# Side-chain chemistry at an antibody interface with a DUF2285 protein

A binder to this site on the DUF2285 domain-containing protein from an unclassified Mesorhizobium had to cover nonpolar helical surfaces while accommodating nearby polar and charged groups, which are costly to remove from water. Variants of an antibody Fv were ranked against this problem, each built on and compared with the current lead. All structures and outcomes were computed, and none was tested experimentally.

Target sequence: MEEEAWIDNETPELAEVTPYDVAHFQTYAVLLMSEAMGLDWRKVARAILNIDAERQPERARRAWTSHLARARWLATSGCGQLQSDRLQ

Starting Fv: VH: QVQLVQSGAEVKKPGASVKVSCKASGYTFKYNLYHWVRQAPGQGLEWMGYIFTDGGLTNYHQNFKDRVTMTRDTSISTAYMELSRLRSDDTAVYYCAREPLNLLVLFKFDPWGQGTTVTVSS VL: DIVMSQSPSSLSASVGDRVTITCKSSQSLLFSGLGANLLAWYQQKPGKSPKLLIYWASRRASGVPDRFSGSGSGTDFTLTISSLQPEDFATYYCQQSFNPTTFGQGTKLEIK

This is the structural model for those sequences.
Amino acid sequence: MEEEAWIDNETPELAEVTPYDVAHFQTYAVLLMSEAMGLDWRKVARAILNIDAERQPERARRAWTSHLARARWLATSGCGQLQSDRLQ
Amino acid sequence: QVQLVQSGAEVKKPGASVKVSCKASGYTFKYNLYHWVRQAPGQGLEWMGYIFTDGGLTNYHQNFKDRVTMTRDTSISTAYMELSRLRSDDTAVYYCAREPLNLLVLFKFDPWGQGTTVTVSS
Amino acid sequence: DIVMSQSPSSLSASVGDRVTITCKSSQSLLFSGLGANLLAWYQQKPGKSPKLLIYWASRRASGVPDRFSGSGSGTDFTLTISSLQPEDFATYYCQQSFNPTTFGQGTKLEIK
């Protein structure tokens, strides 16, 4: 559980909740919270996405950006699917 | 029942330190933020900071940054707040409160611990 | 820091009354990531810890009676208790969840 599934460099751009999304539910929650709290995206990428932004800045930025965009979609448009899957 | 149970009341002298514990039961400890909020007698609520239990990342209010340390021990589902160099105006009830990392219900403190009274007097 | 101002500081009311408490923030609390206002309301009775009533400005927490409702957006927010019960006499706090988190100064609701 704490050793999460592999973090892709970019999330899927699908209109449906995917197995990848389900596996990263906690990751998405932390990303939204980090945005509201104004946390440094580089520290978030390292701590949450396991990407060293100093060594791989473009990879870190892409992963952070895409996963955050996906989290926003899941929290708004995709929430019905997540709620059925996650809360039960 | 989901609960946060805090350690007992403390009486300290100025210059000492206090460490308050907050033990979680009835849910998974790892995927939460644990906030610390204090309330001086007759006063409102003052946020001190939080610890993110996964990885141990902390965020402290600037007023406490030099004196507060927040830690956790996941093996016993317990968060800690330590405040050093105590002064009389640190006399307050200290609360822990959970913020769940749940995408659908973010940004709320629920539940709160019962509070720990810390009295600082000479 | 976002300043949270509550009004009134105190009020007296009778069982069965409708009560409103307002909270104003120094900045908009709309979080574009969720399309939600990051505003919560808490109830605190003497000697007890705060209890969550409302989050995201208008969502009731689990187990909170229907008589409690929250409304507002941006910088202006209201907690309404539609028909006071004896157990509702308490102090009420609003709270914003940006960083650093801040609370309003409280509104004490007393029995008339």

Numbering runs sequentially along each chain, without an antibody scheme. Residues lacking a heavy-chain or light-chain label belong to the target.

## 1. Light-chain Phe31

With glutamate in place of light-chain Phe31, predicted affinity fell. The ring had rested against target Glu35 and Ala36, whereas the variant could not be placed reliably. Lost packing and repulsion from Glu35 were plausible causes.

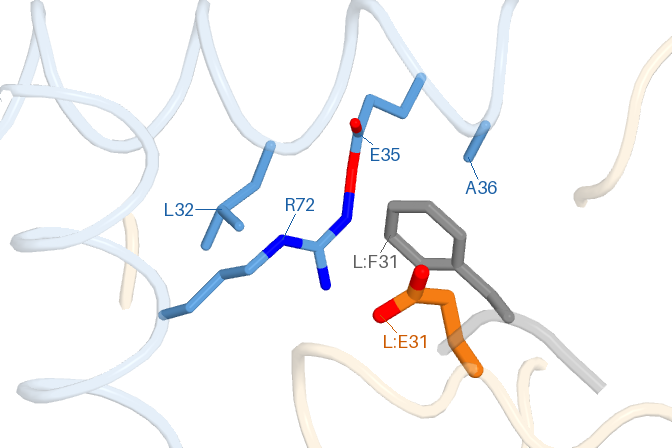
Glutamate (orange) in place of light-chain Phe31 (gray), with target Leu32, Glu35, Ala36 and Arg72 (blue). Each close-up shows one of several predicted models, with close polar atoms joined by dashes; the discussion ignores those that don't recur across predictions.

## 2. Heavy-chain Lys30 and light-chain Gly33

Asparagine in place of heavy-chain Lys30, with tryptophan in place of light-chain Gly33, was expected to lower affinity. The lysine had lacked a steady partner, and the glycine had only grazed Leu32, Glu35 and Arg72. No dependable binding geometry emerged. Crowding by tryptophan was possible, but neither mutation was tested alone.

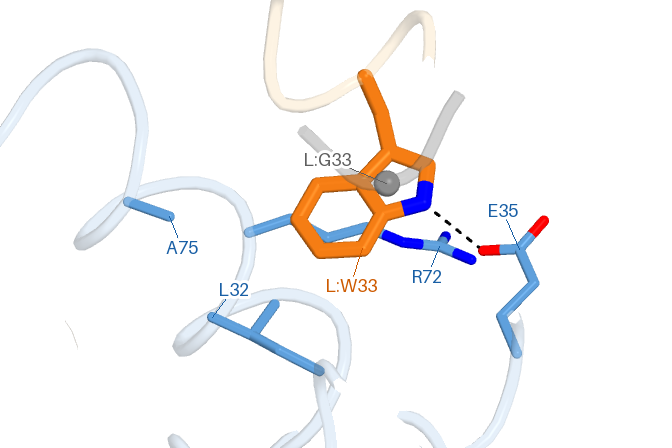
Tryptophan in place of light-chain Gly33, with target Leu32, Glu35, Arg72 and Ala75.

## 3. Heavy-chain Leu103

The variant with tryptophan in place of heavy-chain Leu103 paralleled the current lead in modelled binding. Leucine had lain among Phe25, Tyr28, Ala29, Leu32, Leu74 and Ala75. Tryptophan gave up Tyr28 and Leu32 but reached Leu82, while heavy-chain Leu104 left Cys79. One hydrophobic arrangement apparently substituted for another, and the lead was kept.

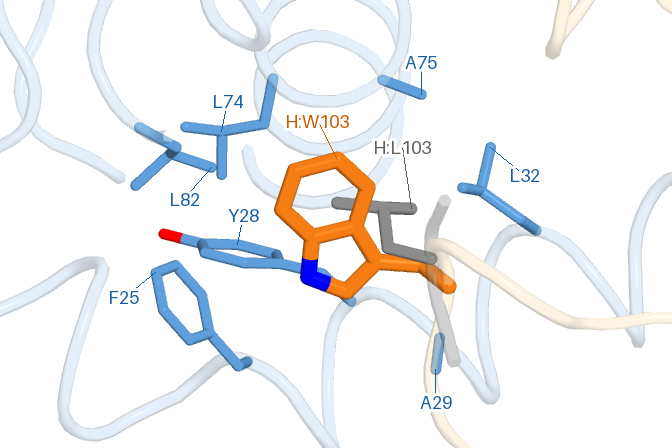
Tryptophan in place of heavy-chain Leu103, with target Phe25, Ala29, Leu74 and Leu82.

## 4. Heavy-chain Glu99 and light-chain Phe31

Given phenylalanine in place of heavy-chain Glu99 and isoleucine in place of light-chain Phe31, the complex was predicted to form far less readily. The glutamate had skimmed Met33, and the original ring had covered Glu35 and Ala36. The variant's placement was uncertain, leaving added bulk and lost aromatic packing as inseparable possible causes.

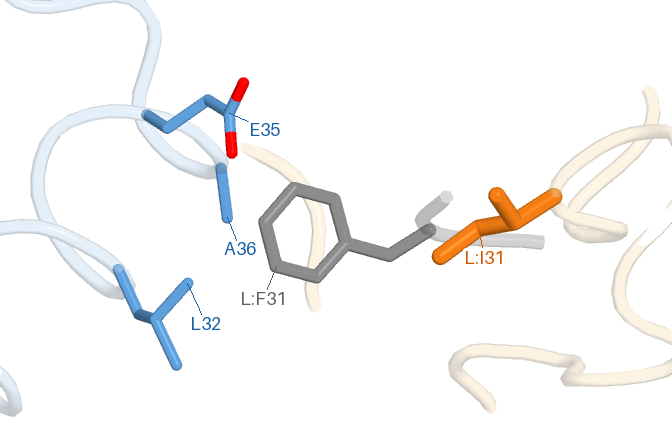
Isoleucine in place of light-chain Phe31, superimposed on the earlier pose, with target Leu32, Glu35 and Ala36.

## 5. Light-chain Phe31

Asparagine in place of light-chain Phe31 amounted to a large predicted setback. No credible arrangement replaced the ring's contacts with Glu35 and Ala36. Because asparagine is neutral, the result suggested that losing the ring was costly even without charge repulsion.

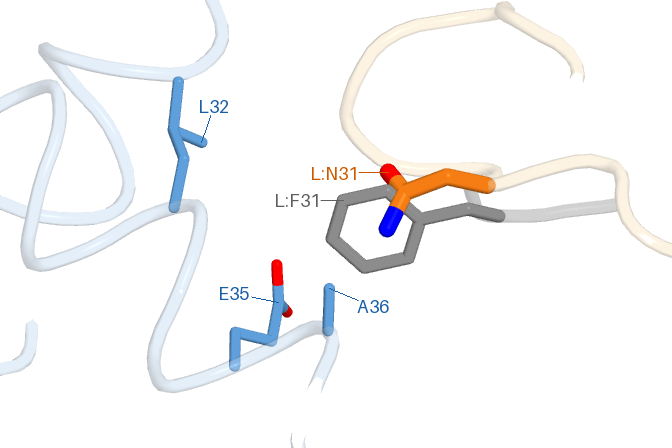
Asparagine in place of light-chain Phe31, with target Leu32, Glu35 and Ala36.

## 6. Heavy-chain Tyr31

With glutamine in place of heavy-chain Tyr31, computed affinity stayed about where it was. Glutamine lay against Gln26, as tyrosine had, and added a hydrogen bond to it, perhaps offsetting the missing ring. The mutation was not retained.

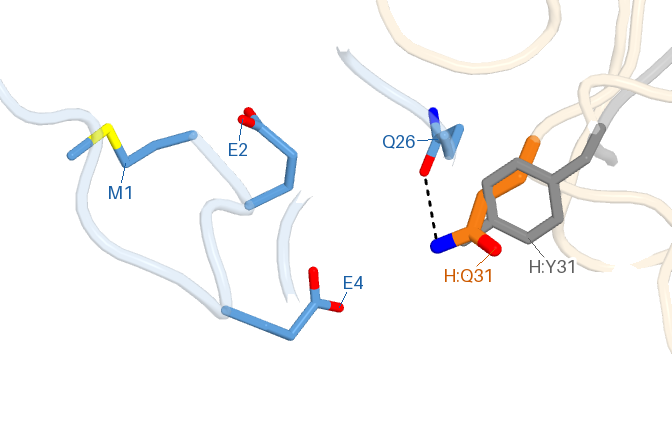
Glutamine in place of heavy-chain Tyr31, with target Met1, Glu2, Glu4 and Gln26.

## 7. Heavy-chain Leu103

Lysine in place of heavy-chain Leu103 was expected to weaken binding. Leucine's seat among Phe25, Leu74 and their neighbours gave way to a poorly defined complex, probably because this nonpolar patch could not compensate for burying a charge.

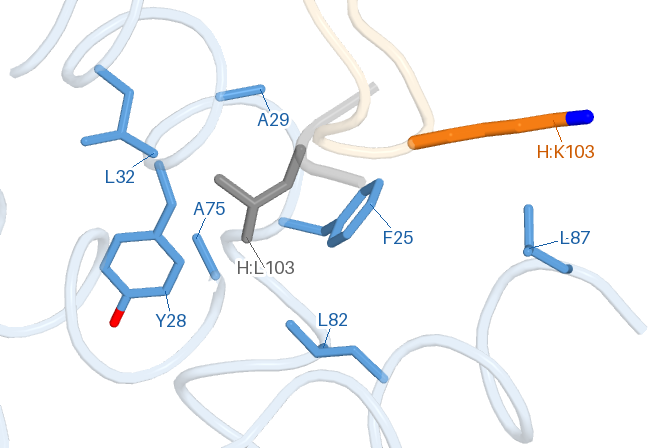
Lysine in place of heavy-chain Leu103, superimposed on the earlier pose, with target Phe25, Tyr28 and Leu32.

## 8. Heavy-chain Leu103

The variant with valine in place of heavy-chain Leu103 roughly matched the current lead in predicted binding and was set aside. Valine lost Ala29 and Leu32 but reached Ala71, and light-chain Trp56 met Ala75, while some packing on Val30 and Met37 disappeared. The patch seemed to tolerate hydrophobic side chains of quite different sizes.

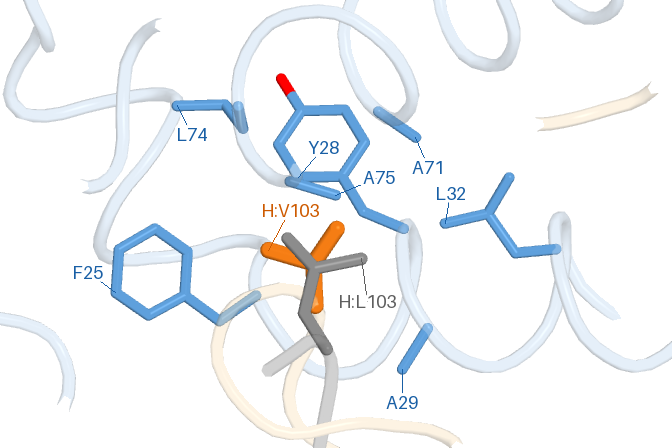
Valine in place of heavy-chain Leu103, with target Phe25, Tyr28, Ala71 and Leu74.

## 9. Heavy-chain Asp54

Given lysine in place of heavy-chain Asp54, the complex was predicted to form far more readily, and this variant became the current lead. Aspartate had made no stable contact. Lysine formed a salt bridge with Glu4 and leaned on Ile48, suggesting that both its charge and its long aliphatic stem suited the site. Heavy-chain Trp47, Asn59 and Leu101 also gained contacts with target Met37, Leu39 and Gln26, respectively.

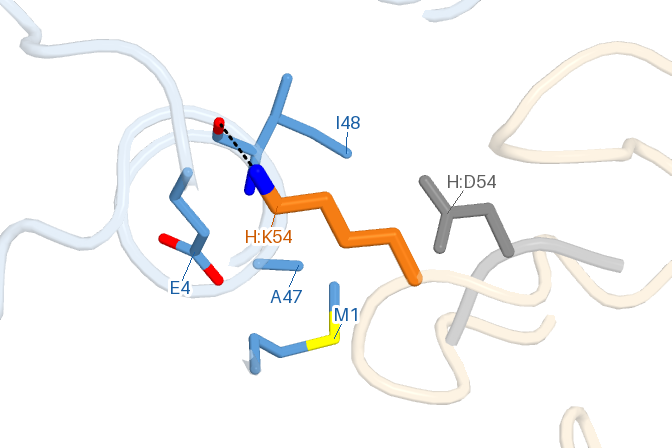
Lysine in place of heavy-chain Asp54, with target Met1, Glu4, Ala47 and Ile48.

## 10. Heavy-chain Phe29 and light-chain Gly35

Tyrosine in place of heavy-chain Phe29, with alanine in place of light-chain Gly35, was a neutral change in the predictions. Either ring touched Gln26, and either small residue merely brushed Thr76. Heavy-chain Asn59 lost target Leu39, and neither mutation was kept.

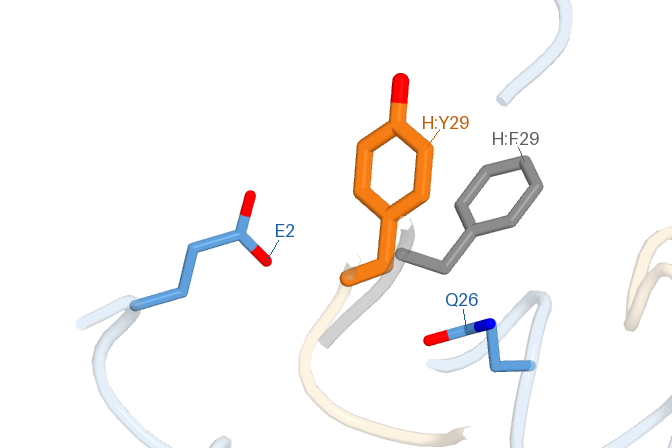
Tyrosine in place of heavy-chain Phe29, with target Glu2 and Gln26.

## 11. Light-chain Asn99

With tyrosine in place of light-chain Asn99, modelled affinity fell. Tyrosine still touched Met37 but lacked asparagine's hydrogen bond to its backbone. Heavy-chain contacts with target Met33, Met37 and Leu39 also lapsed, suggesting that the larger side chain disturbed the fit.

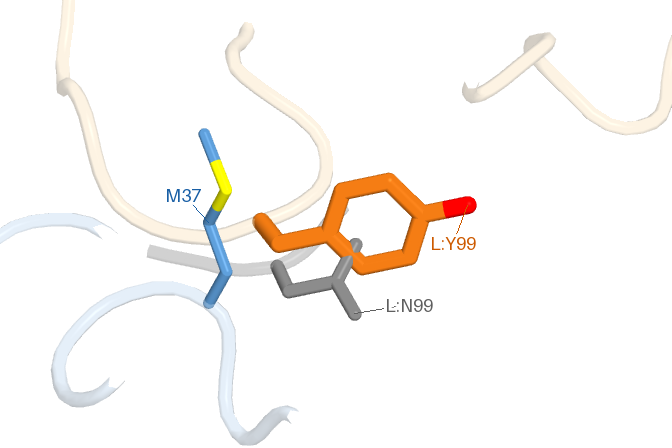
Tyrosine in place of light-chain Asn99, with target Met37.

## 12. Heavy-chain Leu106

Phenylalanine in place of heavy-chain Leu106 was expected to lower affinity. Both side chains covered Ala29 and Leu32, but the ring may have displaced its surroundings. The backbone of heavy-chain Tyr31 lost its hydrogen bond to Gln26, heavy-chain Asn59 left Leu39, and light-chain Leu34 left Leu32.

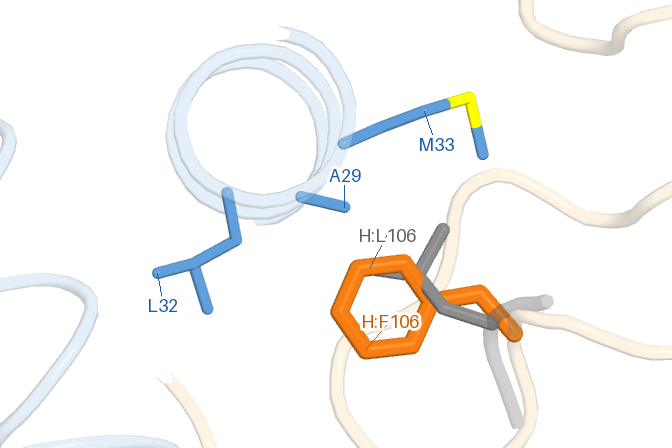
Phenylalanine in place of heavy-chain Leu106, with target Ala29, Leu32 and Met33.

## 13. Heavy-chain Glu99

The variant with glutamine in place of heavy-chain Glu99 underperformed the current lead in computed binding. Glutamate had grazed Met33, and glutamine only grazed Met33 and Met37. Heavy-chain Leu106 gained Met33, but other contacts with both methionines and a hydrogen bond to Gln26 vanished. Removing the charge was apparently insufficient.

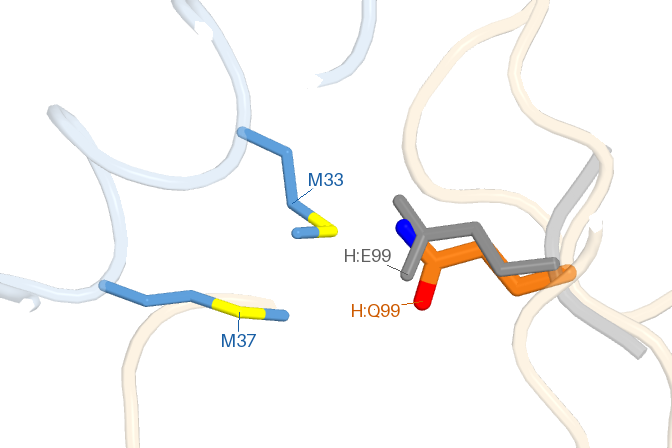
Glutamine in place of heavy-chain Glu99, with target Met33 and Met37.

## 14. Heavy-chain Phe52

Given leucine in place of heavy-chain Phe52, the complex was predicted to form more readily, and the mutation was carried forward. Leucine kept Val30 and relinquished Ile48, while the backbone of heavy-chain Lys30 gained a hydrogen bond to Gln26. These changes did not clearly explain the improvement.

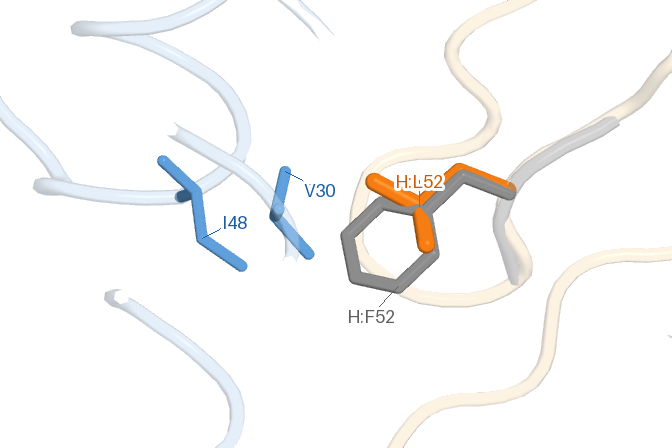
Leucine in place of heavy-chain Phe52, with target Val30 and Ile48.

## 15. Heavy-chain Glu99 and light-chain Phe31

Methionine in place of heavy-chain Glu99, with tyrosine in place of light-chain Phe31, amounted to a predicted improvement, and both entered the current lead. Methionine settled against Met33 and Met37, where glutamate had scarcely engaged. Tyrosine preserved the ring's contacts with Leu32, Glu35 and Ala36, adding hydrogen bonds to Glu35 and the Leu32 backbone. Among other shifts, heavy-chain Tyr50 gained a hydrogen bond to the Met37 backbone, and heavy-chain Lys30 lost its bond to Gln26. Either mutation, or both, could have supplied the benefit.

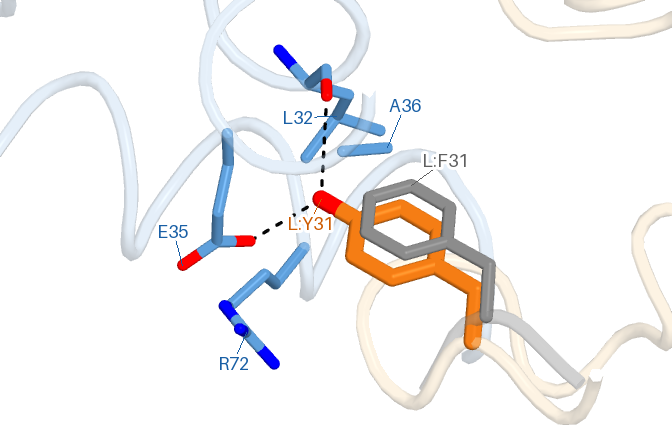
Tyrosine in place of light-chain Phe31, with target Leu32, Glu35, Ala36 and Arg72.

## 16. Heavy-chain Tyr31

With asparagine in place of heavy-chain Tyr31, predicted affinity held roughly steady, and the lead was unchanged. Tyrosine had touched Gln26 and Ile48. Asparagine kept only Gln26 but hydrogen-bonded to it, an apparently even trade resembling round 6.

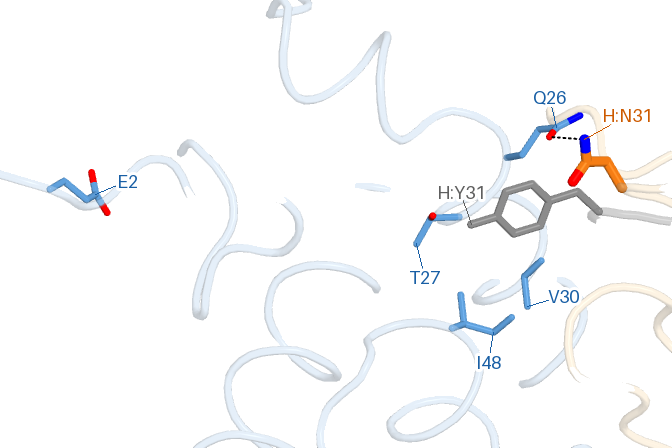
Asparagine in place of heavy-chain Tyr31, with target Gln26, Thr27, Val30 and Ile48.

## 17. Heavy-chain Leu57 and Asn59

Tryptophan in place of heavy-chain Leu57, with isoleucine in place of heavy-chain Asn59, was expected to lower affinity. Tryptophan kept Leu39, Val44 and Ala47 and exchanged Lys43 for Ile48, which heavy-chain Lys54 no longer touched. Isoleucine met Leu39 but lacked asparagine's hydrogen bond to the Met37 backbone. Heavy-chain Tyr50 also lost its bond there, although light-chain Asn99 gained one. The losses may have outweighed the gains, but neither mutation was isolated.

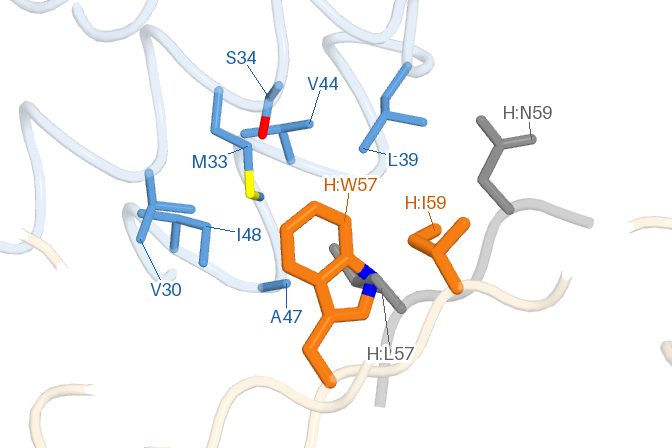
Tryptophan and isoleucine in place of heavy-chain Leu57 and Asn59, with target Leu39, Val44, Ala47 and Ile48.

## What the predictions favored

The best design came from round 15 and ranked far above the start in predicted binding. It carried heavy-chain Leu52, Lys54 and Met99 and light-chain Tyr31.

Final Fv: VH: QVQLVQSGAEVKKPGASVKVSCKASGYTFKYNLYHWVRQAPGQGLEWMGYILTKGGLTNYHQNFKDRVTMTRDTSISTAYMELSRLRSDDTAVYYCARMPLNLLVLFKFDPWGQGTTVTVSS VL: DIVMSQSPSSLSASVGDRVTITCKSSQSLLYSGLGANLLAWYQQKPGKSPKLLIYWASRRASGVPDRFSGSGSGTDFTLTISSLQPEDFATYYCQQSFNPTTFGQGTKLEIK

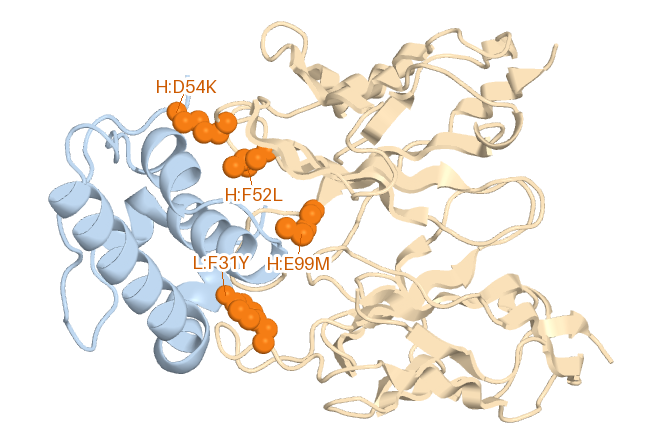
The final complex, with the target pale blue, the binder pale orange and side chains differing from the start as orange spheres.

The predictions favored a hydrophobic core supported by specific polar contacts. Heavy-chain position 103 accepted leucine, valine or tryptophan against target Phe25 and Leu74, whereas heavy-chain positions 52 and 106 preferred leucine to phenylalanine. Heavy-chain Tyr50, Met99 and Phe107 covered target Met33 and Met37, and light-chain position 31 fared best with an aromatic ring beside Glu35 and Ala36. Heavy-chain position 31 accepted either tyrosine or an amide at Gln26.

Lysine at heavy-chain position 54, near the target's acidic N-terminus, gave the largest predicted gain. In the final model it retained only its Ile48 contact, while heavy-chain Lys30 formed a salt bridge with Glu3.

The predictions disfavored lysine at heavy-chain position 103, glutamine at heavy-chain position 99, and glutamate or asparagine at light-chain position 31. They also disfavored variants replacing the asparagines that could hydrogen-bond to the target's Met37 backbone, at heavy-chain position 59 and light-chain position 99.